The target is an IclR family transcriptional regulator from Natrialbaceae.

Target sequence: MGTDNEPRRIQSADRVCDILEHLRETESATVSEVADAVGLSPGTAHTYLSTLESRGFVRKHDDVYRLGLELLPYGDQVRLQNDLYRAATEEIHRLAHDSDACAHLMTEYDGRLLIFQESFGENAIGMDFHPRKRERPQSMLHCTAAGKAILAHMPDYRVAQIIETHGLASYTSSTVTDEAELAAELEQIRERGFALNDQEQMRGLRAVGAPIRYDGEHVVGAVSLSGGASNWSGERFRQELPEKVMRAANAIEVNLHSELSGTERPFV

Starting nanobody, numbered sequentially along the chain: QLQLVESGGGLVQAGGSMRLSCAASGSIENRLMGWHRQAPGKQRELVAAISSAFTYIDDSVKGRFTISRDNTKNTVYLQMNSLKVEDTAVYYCARSDRKKGGEWYWGQGTQVTVSS

Folding the sequences together gives this model.
Amino acid sequence: MGTDNEPRRIQSADRVCDILEHLRETESATVSEVADAVGLSPGTAHTYLSTLESRGFVRKHDDVYRLGLELLPYGDQVRLQNDLYRAATEEIHRLAHDSDACAHLMTEYDGRLLIFQESFGENAIGMDFHPRKRERPQSMLHCTAAGKAILAHMPDYRVAQIIETHGLASYTSSTVTDEAELAAELEQIRERGFALNDQEQMRGLRAVGAPIRYDGEHVVGAVSLSGGASNWSGERFRQELPEKVMRAANAIEVNLHSELSGTERPFV
Amino acid sequence: QLQLVESGGGLVQAGGSMRLSCAASGSIENRLMGWHRQAPGKQRELVAAISSAFTYIDDSVKGRFTISRDNTKNTVYLQMNSLKVEDTAVYYCARSDRKKGGEWYWGQGTQVTVSS
């Protein structure tokens, strides 16, 4: 236990993290661009990149560096060790097939929405989303059905922290960008048990979502369905699909409890 | 840079009331501000928080404590009523960090002691 509130930091470890974050955000960078982004000389930046390349965390092609393949097995392990992911796998596939739509299992990380699993029904309308773009953490909690379902069951101070950190960016004319308006919508979501995304993330896209909770209180993620707005109208959008999603969320909650021992909380 | 100065602590009899104040060196408008407390041998815990649209009060003090702010004075208040011996702690004013992780910047704290 140190004499202050913060442990000492290792500068070289921070630099490695900064480099990886920069490559994640920009997709690729030259040695010079990395050096400028993280405040290193080109020679020092080259040494970091060479070290990371030797371990497979970055990959050089021509004169440009990108994230390396070694990150894939790390990502796989993160999913496999996650209790929510394991509890939900079969239910997400069943939901997508039964609704003939796109189903997602999502969680919150650092105020950002993370997709753990995606499944498509046979005739699901595919928005042309590259999986990498949809799997990156993004500050889209306020404009997605899964995100709003998660927010609705967080303590209010956490919601306020997320808004302060990430903002309420506008994506369409339907996006909720006012904090008080969002608070009111989250209250309605808590009362009815599901969230709606009525073209708030993207024009032409509708979604419904339900929270996944442990012990009926602690939100650990959400399940959602999405599809094209033209096929999702009336009672289908506002009643039928929400009921399917809530049933799936319920089944996942049951699986989660049955897979945990005694007094343990899920690892999510 | 940021300075948070708590005041108003001290000794109070159980059942009594006390108001803590936190003066900030900069604007608190549009910021999430909070009060944490740390009892002897316990971990620091969030007691109350306030932003422009949200107010949080921990269940252990709901109905007894209220949080408010005065943006013109850059001051946050914690009104504590019906105090109990278990409310004895060092109370810290805090401002949420806009950076990732939702960390807090802390004041130095003020002691509140509730005697039976």

Every structure and outcome here comes from computational prediction, and no binding has been measured.

The first mutant changes binder tyrosine 56 to arginine, in CDR2, and predicted binding is sharply reduced. Tyr56 lies against the target's Tyr157, whereas with arginine the nanobody cannot be placed reliably. A flexible, charged side chain is probably a poor replacement for a ring here. The starting design stands.

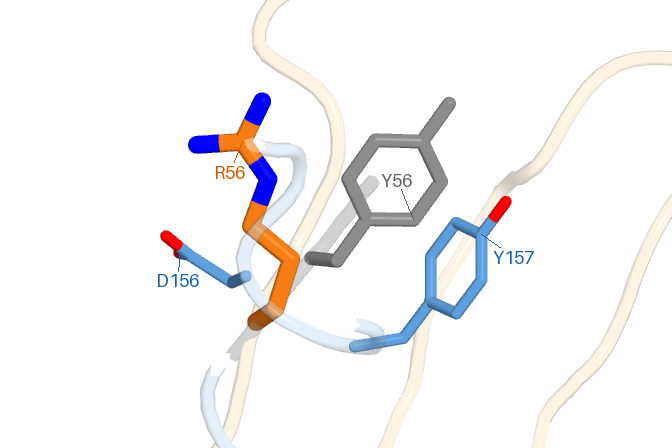
Tyrosine 56 to arginine, with the old side chain in gray, the new one in orange and target Asp156 and Tyr157 in blue. Here and below, any dashes link polar atoms that lie close in one sampled model; the description keeps to bonds found in a majority of the models.

Changing tyrosine 56 to tryptophan gives a mutant that scores above the starting design. Trp56 keeps the contact with target Tyr157 and also reaches Pro155, suggesting that the larger ring system covers more of this patch. This becomes the best design so far.

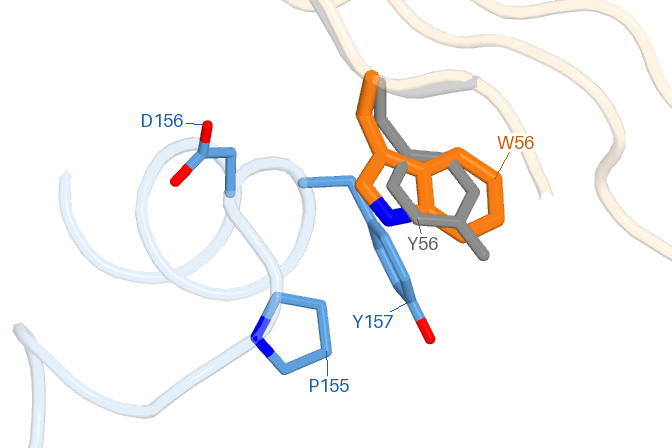
Tyrosine 56 to tryptophan, beside target Pro155, Asp156 and Tyr157.

On that background, substituting phenylalanine 54 to leucine in CDR2 improves predicted binding. Phe54 rests on target Asp156, Val159 and Ala160, and Leu54 adds Glu179 and Ala183. Phenylalanine also reaches those two in the starting design, so leucine may simply fit this helical surface better alongside Trp56. Leu54 is carried forward.

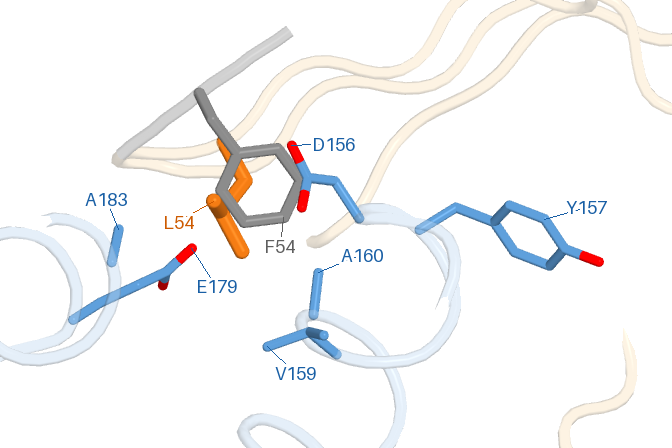
Phenylalanine 54 to leucine, among target Asp156, Tyr157, Val159, Ala160, Glu179 and Ala183.

In CDR1, asparagine 30 to glycine leaves predicted binding essentially unchanged. Either residue only grazes target Glu164, so the side chain seems to contribute little. Asn30 stays.

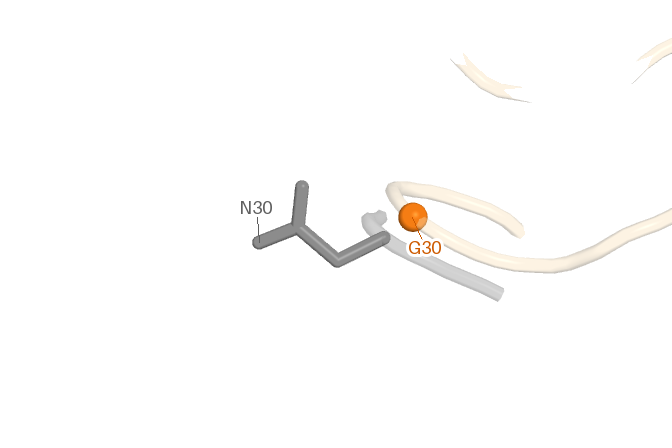
Asparagine 30 to glycine, with no target residue near enough to draw.

With lysine 100 to arginine, in CDR3, the mutant scores about level with the best design so far. Lys100 forms a salt bridge with target Glu21 in the starting design, but by now it has no consistent partner, and arginine finds none either. The substitution is not kept.

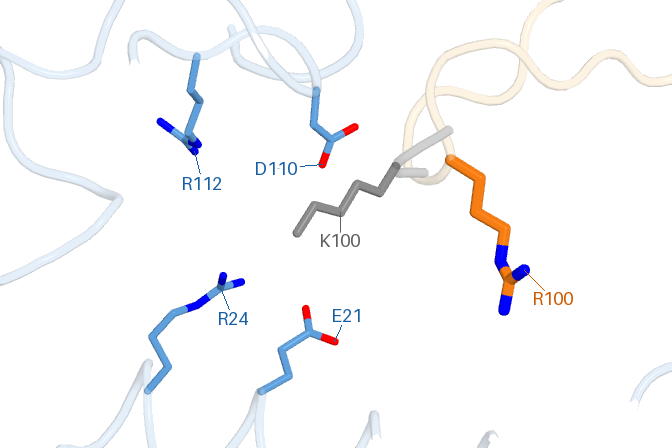
Lysine 100 to arginine, shown with target Glu21, Arg24, Asp110 and Arg112.

The next mutant combines leucine 32 to lysine in CDR1 with lysine 100 to asparagine in CDR3, and it scores far below the best design so far. Leu32 sits against target Ala160 and Gln161 and makes a backbone hydrogen bond to Glu164, while the mutant has no dependable binding arrangement. A charge in that close-packed spot is the likelier cause, since Lys100 lacks a steady contact, but neither substitution is tested alone. Both are dropped.

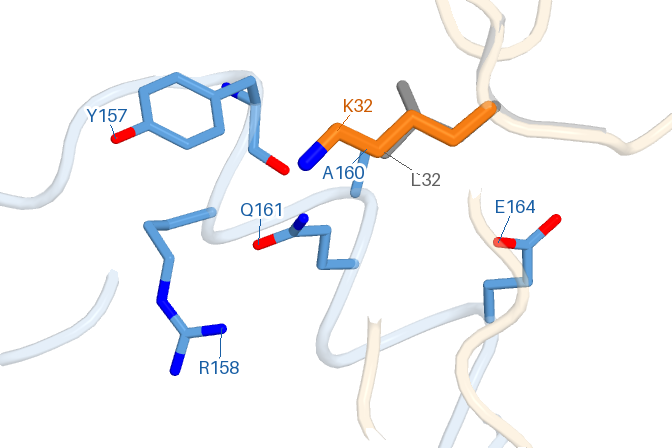
Leucine 32 to lysine, overlaid on the earlier pose near target Tyr157, Arg158, Ala160, Gln161 and Glu164.

Changing binder leucine 54 to arginine greatly reduces predicted binding. Leucine's packing against target Asp156, Val159, Ala160, Glu179 and Ala183 gives way to an uncertain placement of the whole nanobody. The two acidic residues might look inviting for arginine, but the surface between them is nonpolar and probably ill suited to a long, charged side chain. Leu54 remains.

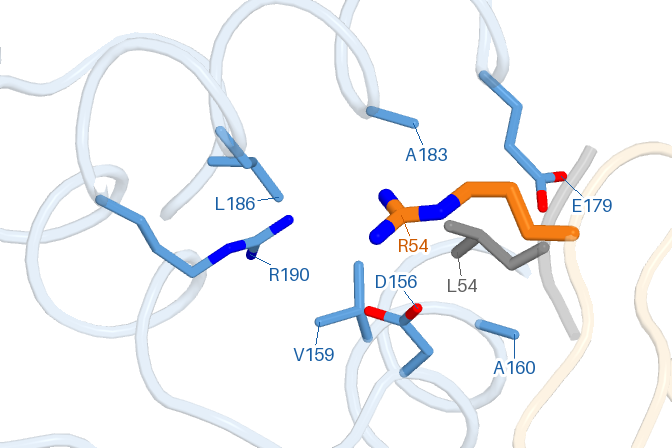
Leucine 54 to arginine, overlaid on the earlier pose among target Asp156, Val159, Ala160, Glu179, Ala183, Leu186 and Arg190.

For arginine 98 to lysine, in CDR3, predicted binding is about the same. Both residues lean on target Glu164 and make a backbone hydrogen bond to Thr165, interactions that apparently do not need arginine's guanidinium group. Arg98 is retained.

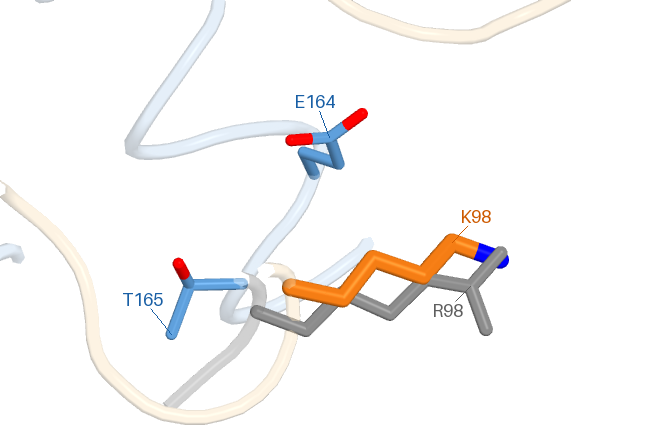
Arginine 98 to lysine, next to target Glu164 and Thr165.

A mutant pairing arginine 31 to lysine in CDR1 with serine 52 to threonine in CDR2 scores below the best design so far. Arg31 packs against target Glu164 and forms a salt bridge with it, and Ser52 hydrogen bonds to target Glu179. Their replacements hardly reach these partners. Binder Leu54 gains a backbone hydrogen bond to Glu179, while binder Glu103 comes close to the like-charged target Glu6. Keeping a charge or a hydroxyl seems insufficient when the geometry changes, though the loss cannot be assigned to either substitution. Neither is kept.

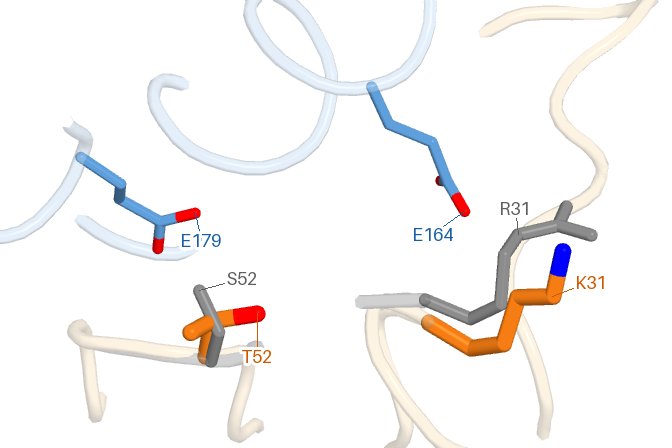
Arginine 31 to lysine and serine 52 to threonine, with target Glu164 and Glu179.

Threonine 55 to isoleucine in CDR2 comes together with glycine 101 to isoleucine in CDR3, and predicted binding is improved. Position 55 only brushes target Asp156, before and after. Gly101 has no stable contact, but Ile101 settles against target Gln161, Ile162 and Thr165. This added packing plausibly explains the gain, although no mutant isolates it, and the gain comes despite binder Glu103 approaching target Glu6. Both isoleucines join the best design so far.

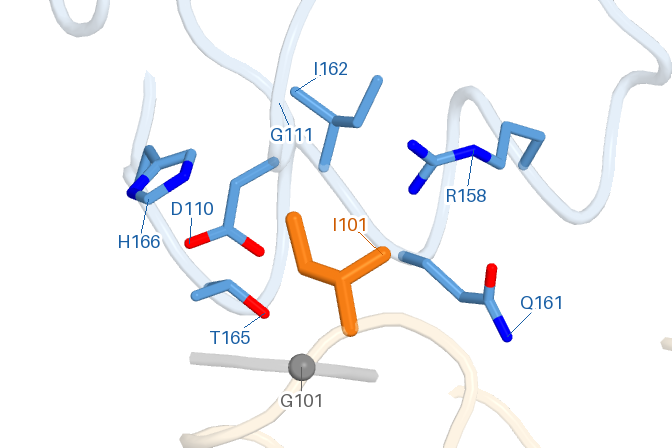
Glycine 101 to isoleucine, with target Asp110, Gly111, Arg158, Gln161, Ile162, Thr165 and His166.

Within CDR2, serine 51 to threonine plus leucine 54 to isoleucine reduces predicted binding. Ser51 hydrogen bonds to target Glu179, whereas Thr51 only skims it and Ala160. Of leucine's target partners, Ile54 keeps just Asp156. Elsewhere, binder Ser52 loses its hydrogen bond to Glu179, and binder Ala53 and Arg31 lose their packing against target Ala180 and Glu164, respectively. Both new side chains branch at the beta carbon, and either or both may shift the loop by crowding its backbone. The mutant is set aside.

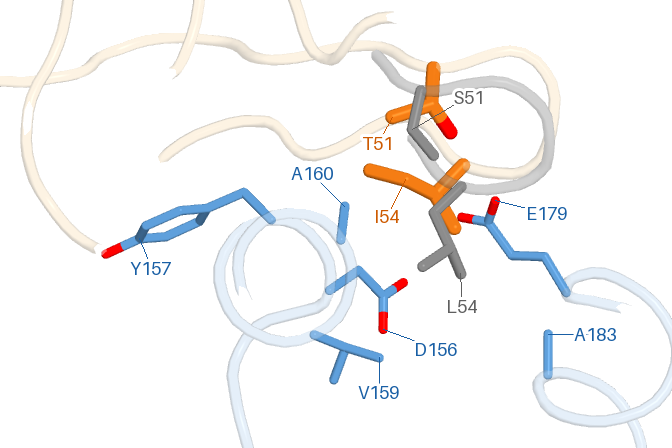
Serine 51 to threonine and leucine 54 to isoleucine, among target Asp156, Tyr157, Val159, Ala160, Glu179 and Ala183.

Binder asparagine 30 to glycine comes up again, now alongside Ile55 and Ile101, and makes no appreciable difference to predicted binding. Contact with target Glu164 is still marginal for both residues, and Asn30 stays.

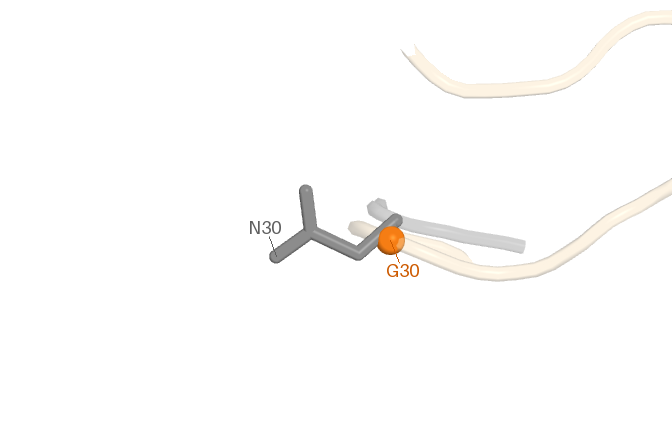
Asparagine 30 to glycine on this background, with no target residue within drawing range.

Lysine 99 to glutamate, in CDR3, scores on a par with the best design so far. Both side chains have only glancing contact with target Thr165, which may be why even a charge reversal is tolerated. Lys99 is kept.

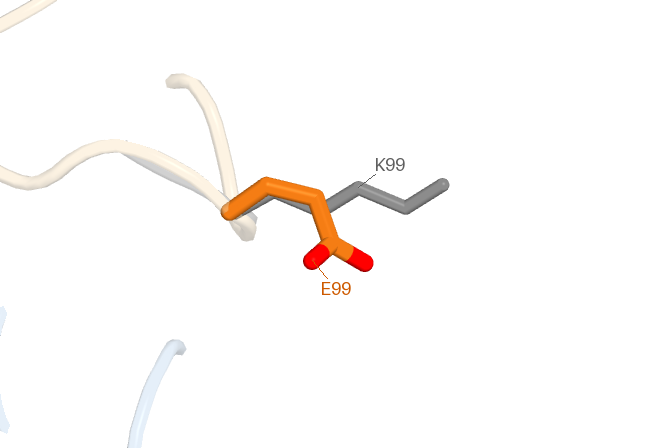
Lysine 99 to glutamate, with no target residue close enough to show.

When leucine 54 to lysine is combined with tryptophan 56 to valine in CDR2, predicted binding is strongly reduced. Leu54 covers the patch around target Val159 and Ala160, and Trp56 spans target Pro155, Asp156 and Tyr157. With both replaced, no convincing complex emerges. The result echoes the arginine mutants at these positions, but the effects of adding a charge and removing a ring cannot be separated. Neither substitution goes forward.

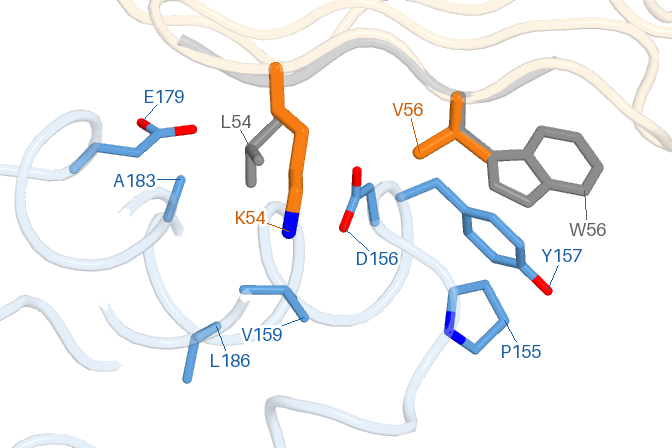
Leucine 54 to lysine and tryptophan 56 to valine, overlaid on the earlier pose with target Pro155, Asp156, Tyr157, Val159, Glu179, Ala183 and Leu186.

After aspartate 97 to asparagine, in CDR3, predicted binding is effectively unchanged. Asp97 lightly touches target Thr165, and Asn97 lightly touches both that residue and Glu164. Binder Arg31 stops packing against Glu164, while binder Glu103 no longer sits near target Glu6. These shifts may offset each other, or both may be minor. Asp97 remains.

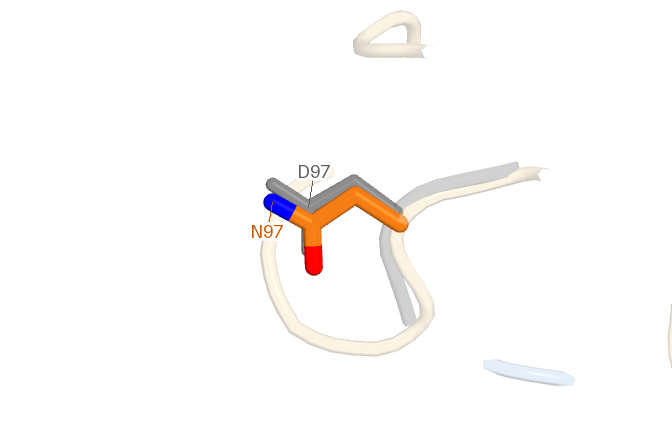
Aspartate 97 to asparagine, with no target residue lying near enough to appear.

The best design overall carries phenylalanine 54 to leucine, threonine 55 to isoleucine, tyrosine 56 to tryptophan and glycine 101 to isoleucine. It scores far above the starting nanobody, and its interface is predicted with confidence.

Final sequence: QLQLVESGGGLVQAGGSMRLSCAASGSIENRLMGWHRQAPGKQRELVAAISSALIWIDDSVKGRFTISRDNTKNTVYLQMNSLKVEDTAVYYCARSDRKKIGEWYWGQGTQVTVSS

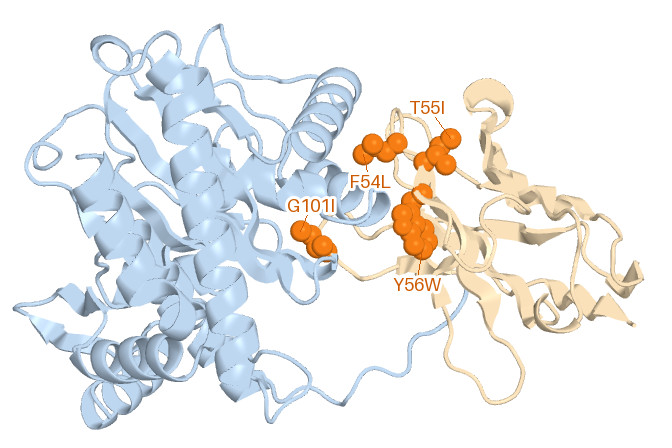
The whole final complex, with the target in pale blue, the binder in pale orange and the side chains that differ from the start as orange spheres.

The predictions favor a binder that lays nonpolar side chains along the target's Pro155 to Thr165 stretch and reaches the neighboring helix at Glu179 and Ala183. Leucine is the best residue tried at binder position 54, and a broad aromatic ring suits position 56, with tryptophan ahead of tyrosine. Binder Leu32 and Ile101 extend the packing around target Gln161, although the benefit of Ile101 is seen only together with Ile55.

Around this core, the favored design engages two target glutamates. Glu164 takes a salt bridge from binder Arg31 and hydrogen bonds from Leu32 and Ser96, while Glu179 pairs with the small hydroxyl side chains of binder Ser51 and Ser52. Binder position 98 accepts arginine or lysine, and the single substitutions tried at 30, 97, 99 and 100 matter little. The predictions argue against arginine at 54 or 56 and, less directly, against lysine at 32 or 54 and valine at 56. They also counsel care with seemingly conservative swaps at 31, 51, 52 and 54, which in the pairs tried cost polar contacts and packing.